A tyrosine on one of the target's helices offers a binder both a ring to lean against and a hydroxyl for hydrogen bonding. It belongs to a DUF1064 domain-containing protein from Candidatus Scalindua sp., and our binder is a nanobody of 114 residues.

Target sequence: MSGARWTSKQLEAFEGKRPKVKAQWATIGGKKHYFRSQWEVDFAYYLEMLKQYKQIQEWEYEPKTFWFEQIKRGVRSYLPDFRVTEKDQSIIYYEVKGYMDARSKTKLKRMKKYYPDVKLQLVQASQIKEIRNKFSFLFK

Starting nanobody: QVQLVESGGGLVQAGGSLRLSCAASGSIPRIFLAGWYRQAPGKQRELVAAIGAEVLTKYADSVKGRFTLSRDNAKNTVYLQMNSLKPEDTAVYYCNVASNGDYWGQGTQVTVSS

Computed backbone of the complex, before any changes:
């Protein structure tokens, strides 16, 4: 499953000169997850804060694989990083990205084509860095 | 395509108040970080206030206790209540929103006369 392959995409981009992904276990909101990057850990802390302040109802890490049944080869599925349940019960998925490679672009294109009613939002590493810089106490 | 529209700027006498609004045109999902920056002539743009959640705020030291930042998630609107305005607050104020992208408004002029 694509969601279990935390380093595959990053290893393909790695030529010994790019930042290493810090995949790690972390317990956030009382639940233990194997996050695939520090950015995902940071975003999970932010989501847990939103939950504690009742800005969202719940969040889940790697919640559901979307299959592209019409696709015979190449990118046939997609596992978003997070699912958030809003206070009004609506669902939005998040993908945390520091950079966008061809496979990631294809996954997003296919989500838009085959699951147009699914709300999916990118969260850029720069946005997470700004949150961390402004509200560093969340991450200690 | 999302655009931010600021409103509420203008001319006010020292000690007065203004309320700036920043509304997103179009459908914008979860706002993770929003805020206001300002730039006076000949100066660098500086952060005025940022908000991540209702209780997660950061203010420039020069505006603490005078300015209050808030957001209305249902309307995708960010507000800056500016009280006890001083001539030093004169600047163009820019709204900034981090959501599915990084968005900036075109700016609204605030002029505080002595």
């Amino acid at each position: 499953m694509s969601g279990a392959r935390w380093t595959s995409k990053q290893l393909e981009a790695f030529e010994g000169k790019r930042p290493k992904v810090k995949a790690q276990w972390a317990t956030i909101g009382g639940k233990k997850h194997y996050f695939r990057s520090q950015w995902e850990v940071d975003f999970a802390y932010y989501l847990e804060m939103l939950k504690q302040y009742k800005q969202i109802q719940e969040w889940e890490y790697e919640p559901k694989t979307f299959w592209f049944e019409q696709i015979k080869r190449g990118v046939r599925s997609y596992l978003p990083d997070f699912r958030v349940t809003e206070k009004d019960q609506s669902i939005i998925y998040y993908e945390v990205k520091g950079y966008m490679d061809a496979r990631s672009k294809t996954k997003l294109k296919r989500m838009k084509k085959y699951y147009p009613d699914v709300k999916l939002q990118l969260v850029q590493a720069s946005q997470i860095k700004e949150i961390r810089n402004k509200f560093s106490f969340l991450f200690k | 395509q999302v655009q931010l529209v600021e409103s509420g700027g203008g001319l006010v006498q020292a000690g007065g108040s203004l309320r700036l609004s920043c509304a997103a045109s179009g459908s914008i999902p979860r706002i993770f970080l929003a805020g206001w920056y300002r730039q006076a002539p000949g100066k660098q743009r500086e952060l005025v206030a940022a908000i991540g959640a209702e209780v997660l705020t950061k203010y420039a030291d020069s505006v603490k206790g005078r300015f209050t930042l808030s957001r209305d998630n249902a309307k995708n609107t960010v507000y800056l209540q500016m009280n006890s305005l001083k001539p030093e607050d004169t600047a163009v104020y820019y709204c900034n929103v981090a959501s599915n992208g990084d968005y900036w408004g075109q700016g609204t002029q605030v002029t505080v006369s002595s």

All structures and outcomes here come from computation, not experiment. Numbering runs sequentially along each chain, without an antibody scheme. Replacements are always in the nanobody, and the residues they contact are always the target's, including that tyrosine, Y46. Each trial is compared with the parent, the best design so far.

Problem. In CDR2, G52 hydrogen bonds through its backbone to Y46, and K58 lies against K134. What do G52→A and K58→N do together?

Solution. Predicted binding is improved, and this design becomes the parent. Both new side chains rest on F135, and N58 hydrogen bonds to the backbone of K134. Removing a positive charge beside a target lysine plausibly helps, though the two effects cannot be separated.

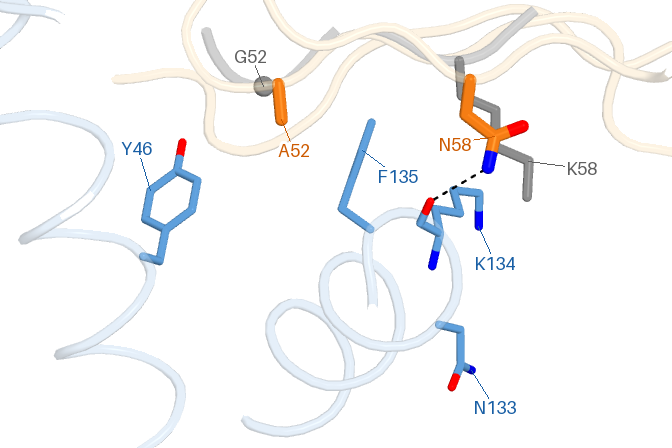
G52→A and K58→N near the target's Y46, K134 and F135, with old side chains gray, new ones orange and target residues blue. These views use one predicted model apiece and draw its polar contacts as dashes; the text counts only contacts that most of the models share.

Problem. P29 in CDR1 rests against Q121, on a target strand. What follows from P29→S?

Solution. The replacement is predicted to be neutral, so the parent stays. Serine keeps the contact, suggesting that proline's rigid ring is dispensable.

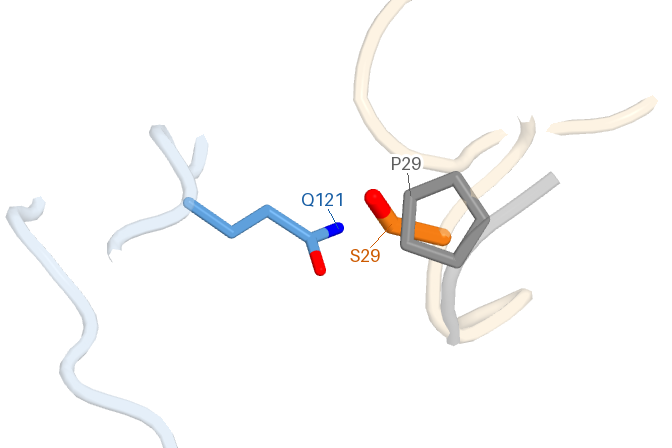
P29→S beside the target's Q121.

Problem. P29 touches Q121. In CDR2, A53 began against M49, while L56 lies among M49, Y53, F135, F137 and L138. How do P29→T, A53→T and L56→I fare?

Solution. The combination scores below the parent. T29 adds a hydrogen bond to Q121, T53 meets L50 and Q55, and I56 keeps leucine's partners. These contacts do not explain the loss.

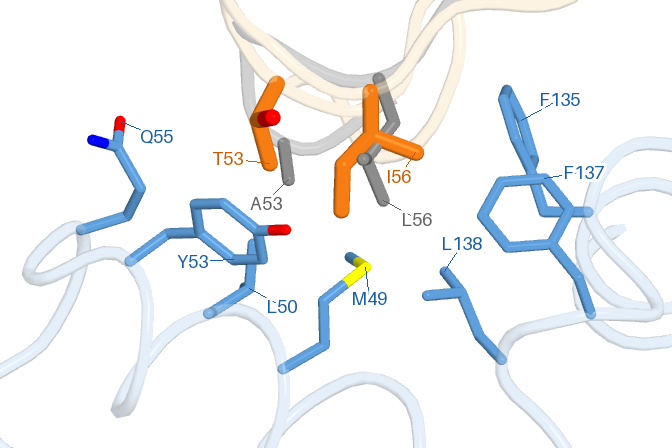
A53→T and L56→I with the target's M49, L50, Y53, Q55 and F135.

Problem. What about L56→I alone, in that hydrophobic patch around M49 and F135?

Solution. It is predicted to be deleterious. Isoleucine retains most of the contacts but loses L138. Branching closer to the backbone may fit the patch less well in this parent.

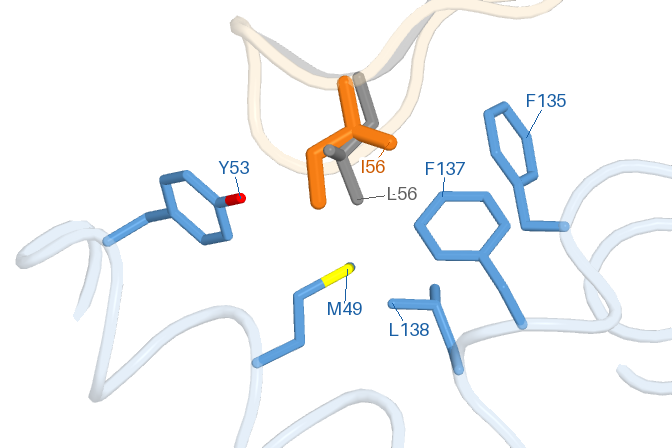
L56→I among the target's M49, Y53, F135, F137 and L138.

Problem. F32 in CDR1 nestles among F43, Y46, Y94, Q121 and V123, with its backbone hydrogen bonded to Y46. What happens with F32→G?

Solution. Predicted binding is greatly reduced, and the nanobody shifts on the target. Glycine only grazes Y46 and Q127, and the nanobody's P29 and R30 lose their hold on Q121. The ring probably anchors the loop by filling a largely aromatic pocket.

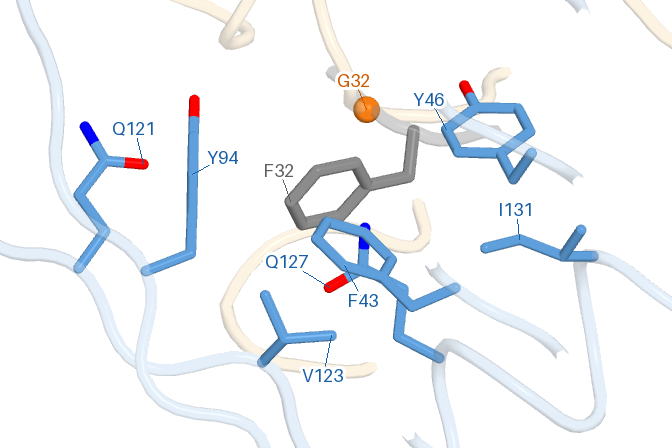
F32→G with the target's F43, Y46, Y94, Q121 and V123.

Problem. L56 occupies the hydrophobic patch, while its neighbor T57 only brushes F135. What should we expect from L56→A with T57→V?

Solution. The pair is predicted to destabilize the complex. A56 reaches only F135, and V57 remains peripheral. The likely cost is the nonpolar surface that alanine leaves uncovered.

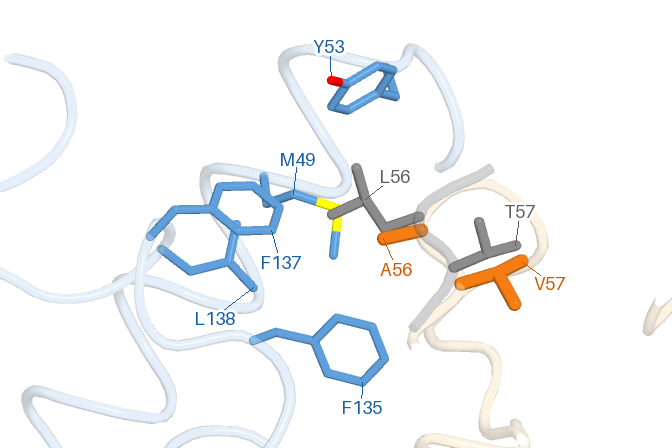
L56→A and T57→V near the target's M49, Y53, F135, F137 and L138.

Problem. V55 in CDR2 leans on Y53. In CDR3, N100 contacts Q121 and D102 skims Q127. Where do V55→Y, N100→H and D102→T take us?

Solution. The design scores far below the parent. Y55 still meets Y53, H100 has only glancing contacts around Q121, and T102 stays marginal. The larger rings bring no new partners into close contact, but so little changes that the size of the drop is unexplained.

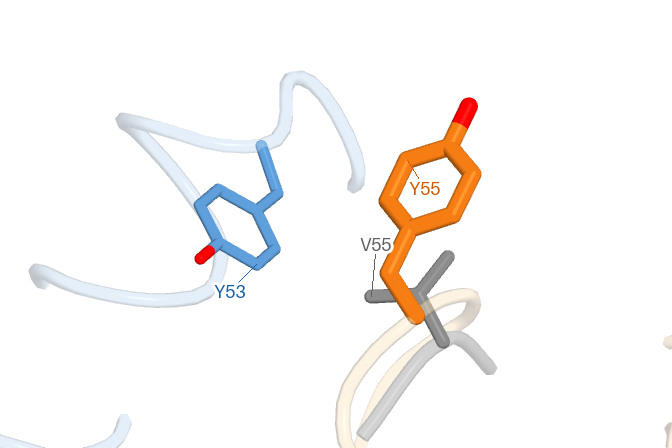
V55→Y beside the target's Y53.

Problem. P29 touches Q121, and R30 forms a salt bridge with E86, leans on L50 and hydrogen bonds through its backbone to Q121. What do P29→R and R30→Y do?

Solution. Predicted binding is reduced. Y30 keeps the backbone bond but cannot supply the salt bridge, and R29 hardly reaches the target. The nanobody's F32 also loses F43, Y94 and Q121. Moving the charge one position along apparently does not substitute for its pairing with E86.

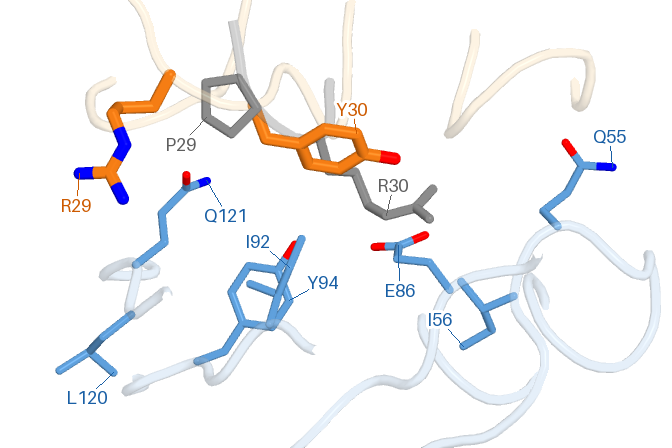
P29→R and R30→Y with the target's E86, Y94, L120 and Q121.

Problem. P29 still rests on Q121, L56 sits in its patch, and D102 skims Q127. How do P29→S, L56→I and D102→N behave together?

Solution. They are predicted to stabilize the complex, and all three enter the new parent. S29 keeps Q121, N102 meets S126, and I56 trades F137 and L138 for L50 and Q55. The nanobody's framework residue Y37 gains a hydrogen bond to E130.

Alone, P29→S is neutral and L56→I deleterious, so it is tempting to credit D102→N, which removes a negative charge from the vicinity of the helix bearing E130. But it is never tested alone, and the replacements may depend on one another.

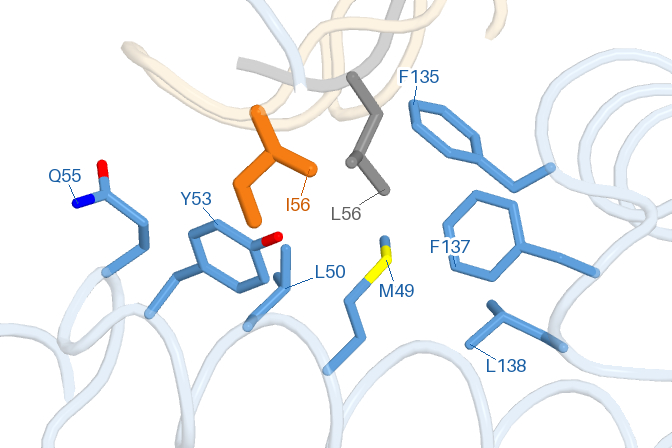
L56→I among the target's M49, L50, Y53, Q55 and F135.

Problem. V55 now contacts Q55. In CDR3, N96 lies against E130 and hydrogen bonds to K134, while the backbone of S99 bonds to Q121 and Q127. What comes of V55→T, N96→E and S99→H?

Solution. The set is predicted to be strongly deleterious. T55 hydrogen bonds to Q55 and E96 forms a salt bridge with K134, but E96 also sits close to the like charge of E130. H99 loses the bond to Q121, and the nanobody's F32 loses Y46. Repulsion and a displaced CDR1 may outweigh the new polar contacts.

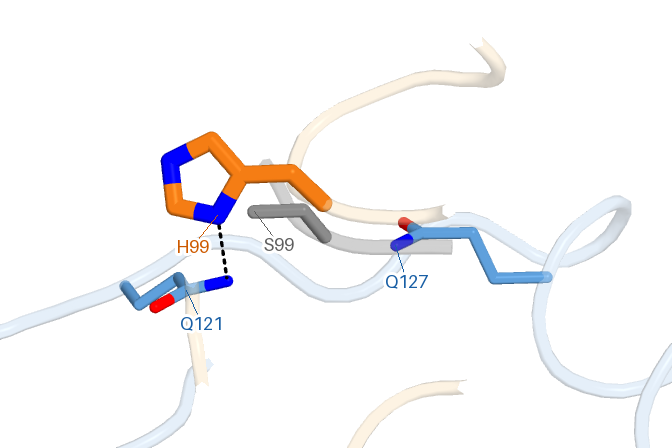
S99→H near the target's Q121 and Q127.

Problem. L33 in CDR1 sits against E130, I131, K134 and F135. What is the effect of L33→V?

Solution. This design scores above the parent and takes its place. Valine keeps the same partners, while the nanobody's F32 regains F43 and Y94, lost in the previous parent, and S29 hydrogen bonds to Q121. The smaller side chain may let the neighboring ring settle deeper.

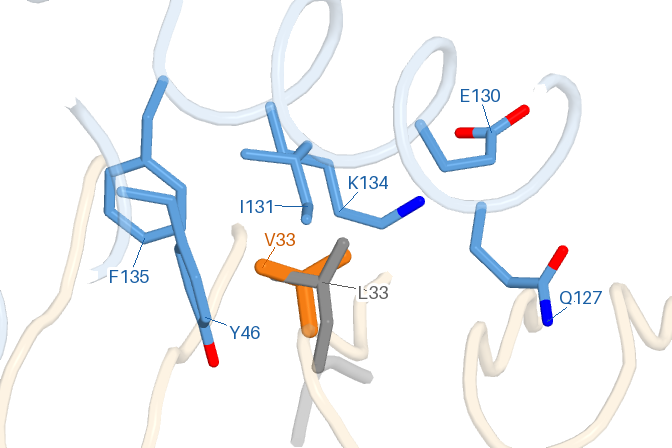
L33→V with the target's E130, I131, K134 and F135.

Problem. F32 now fills its pocket and also reaches Q127 and I131. A50 in CDR2 contacts K134 and F135, and N100 brushes Q121 and Q127. What about F32→I, A50→V and N100→L?

Solution. The result scores far below the parent, and no reliable binding arrangement emerges, so there are no contacts to interpret. A short, branched side chain may suit the pocket poorly, but either companion replacement could be responsible.

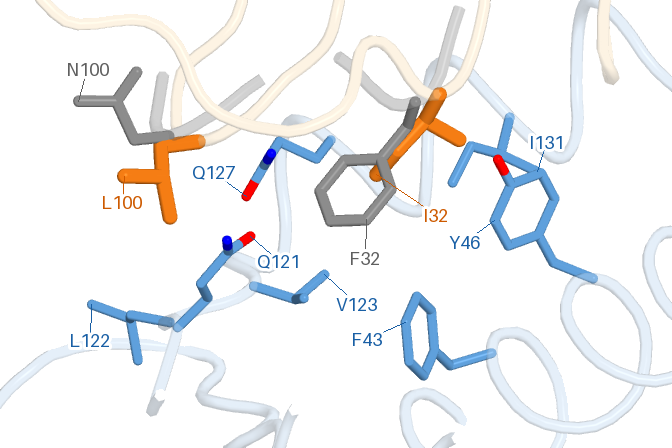
F32→I and N100→L with the target's F43, Y46, Q121, V123 and Q127.

Problem. With F32 in the pocket by Y46 and N102 against S126, how do F32→M and N102→S fare?

Solution. Predicted binding is essentially unchanged, and the parent is kept. M32 holds Y46, Y94, Q121 and V123 and preserves the backbone hydrogen bond, though it misses F43, Q127 and I131. S102 still meets S126. A long, flexible hydrophobic chain can apparently stand in for the ring.

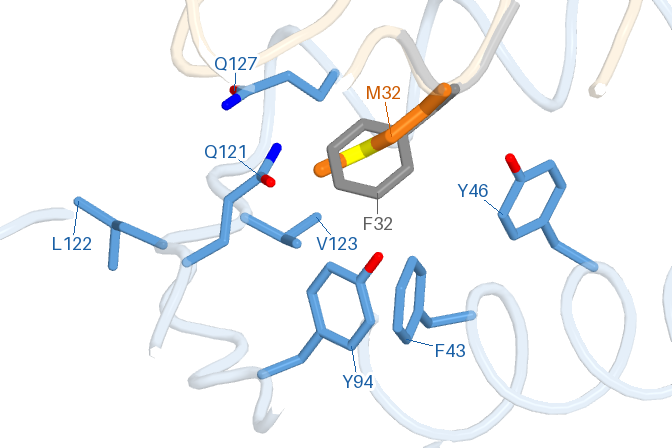
F32→M among the target's F43, Y46, Y94, Q121 and V123.

Problem. G101 in CDR3 makes only faint contact with Q127. What does G101→N do?

Solution. It is predicted to be neutral and is not carried forward. N101 remains at the edge, near Q124 and Q127. The nanobody's N102 gains hydrogen bonds to S126 and Q127, while S29 and S99 lose theirs, so the exchanges may cancel.

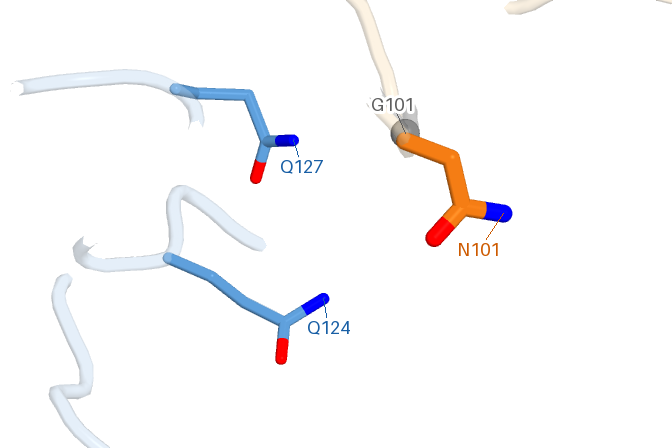
G101→N near the target's Q124 and Q127.

Problem. F32 packs into its pocket and bonds through its backbone to Y46, while E54 in CDR2 just grazes Q55. What follows from F32→P with E54→T?

Solution. The pair is predicted to destabilize the complex severely. P32 scarcely touches Y46, and T54 stays peripheral. Proline cannot fill the pocket and has no backbone NH to donate, which makes it the likelier cause, in line with the glycine trial.

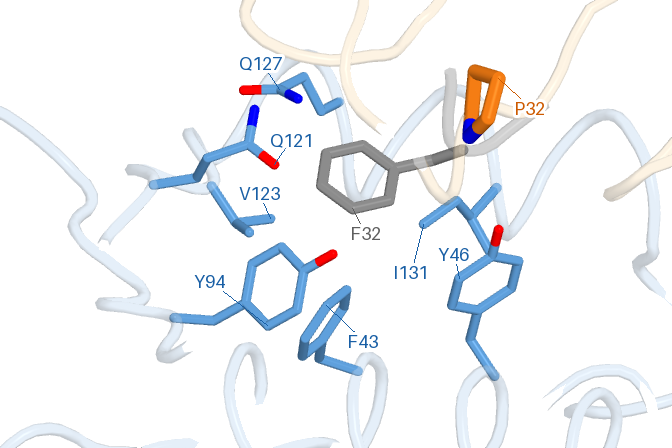
F32→P with the target's F43, Y46, Y94, Q121 and V123.

The best design is therefore the parent established by L33→V, which also carries P29→S, G52→A, L56→I, K58→N and D102→N. It scores far above the start, and its interface is predicted with confidence.

Final nanobody: QVQLVESGGGLVQAGGSLRLSCAASGSISRIFVAGWYRQAPGKQRELVAAIAAEVITNYADSVKGRFTLSRDNAKNTVYLQMNSLKPEDTAVYYCNVASNGNYWGQGTQVTVSS

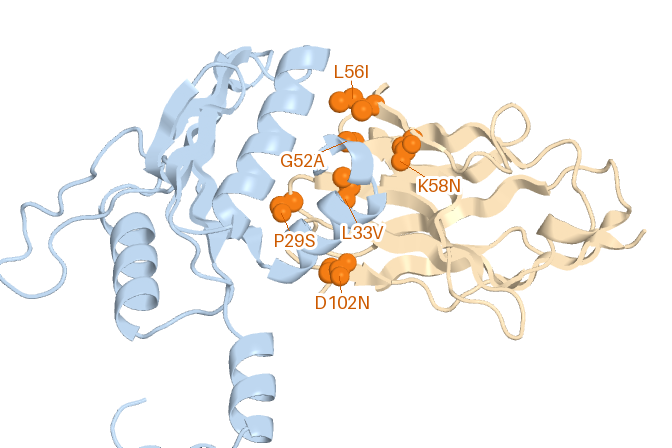
The final complex, with the target pale blue, the nanobody pale orange and side chains that differ from the start as orange spheres.

What does this target want? The predictions favor, above all, a large hydrophobic side chain at nanobody position 32, phenylalanine or possibly methionine, in the pocket around the target's Y46, Y94 and V123. Beside it they favor valine over leucine at 33, and arginine at 30 to pair with E86. Position 56 needs hydrophobic bulk against M49, Y53 and F135, with the choice of leucine or isoleucine depending on the rest of the design.

Around these anchors, the favored design has alanine at 52 against F135 and uncharged asparagines at 58, 96 and 102, along the target's stretch from S126 to F137. The predictions argue against glycine or proline at 32, alanine at 56, giving up the salt bridge at 30, and placing an acid beside E130, although most of these warnings come from combined replacements.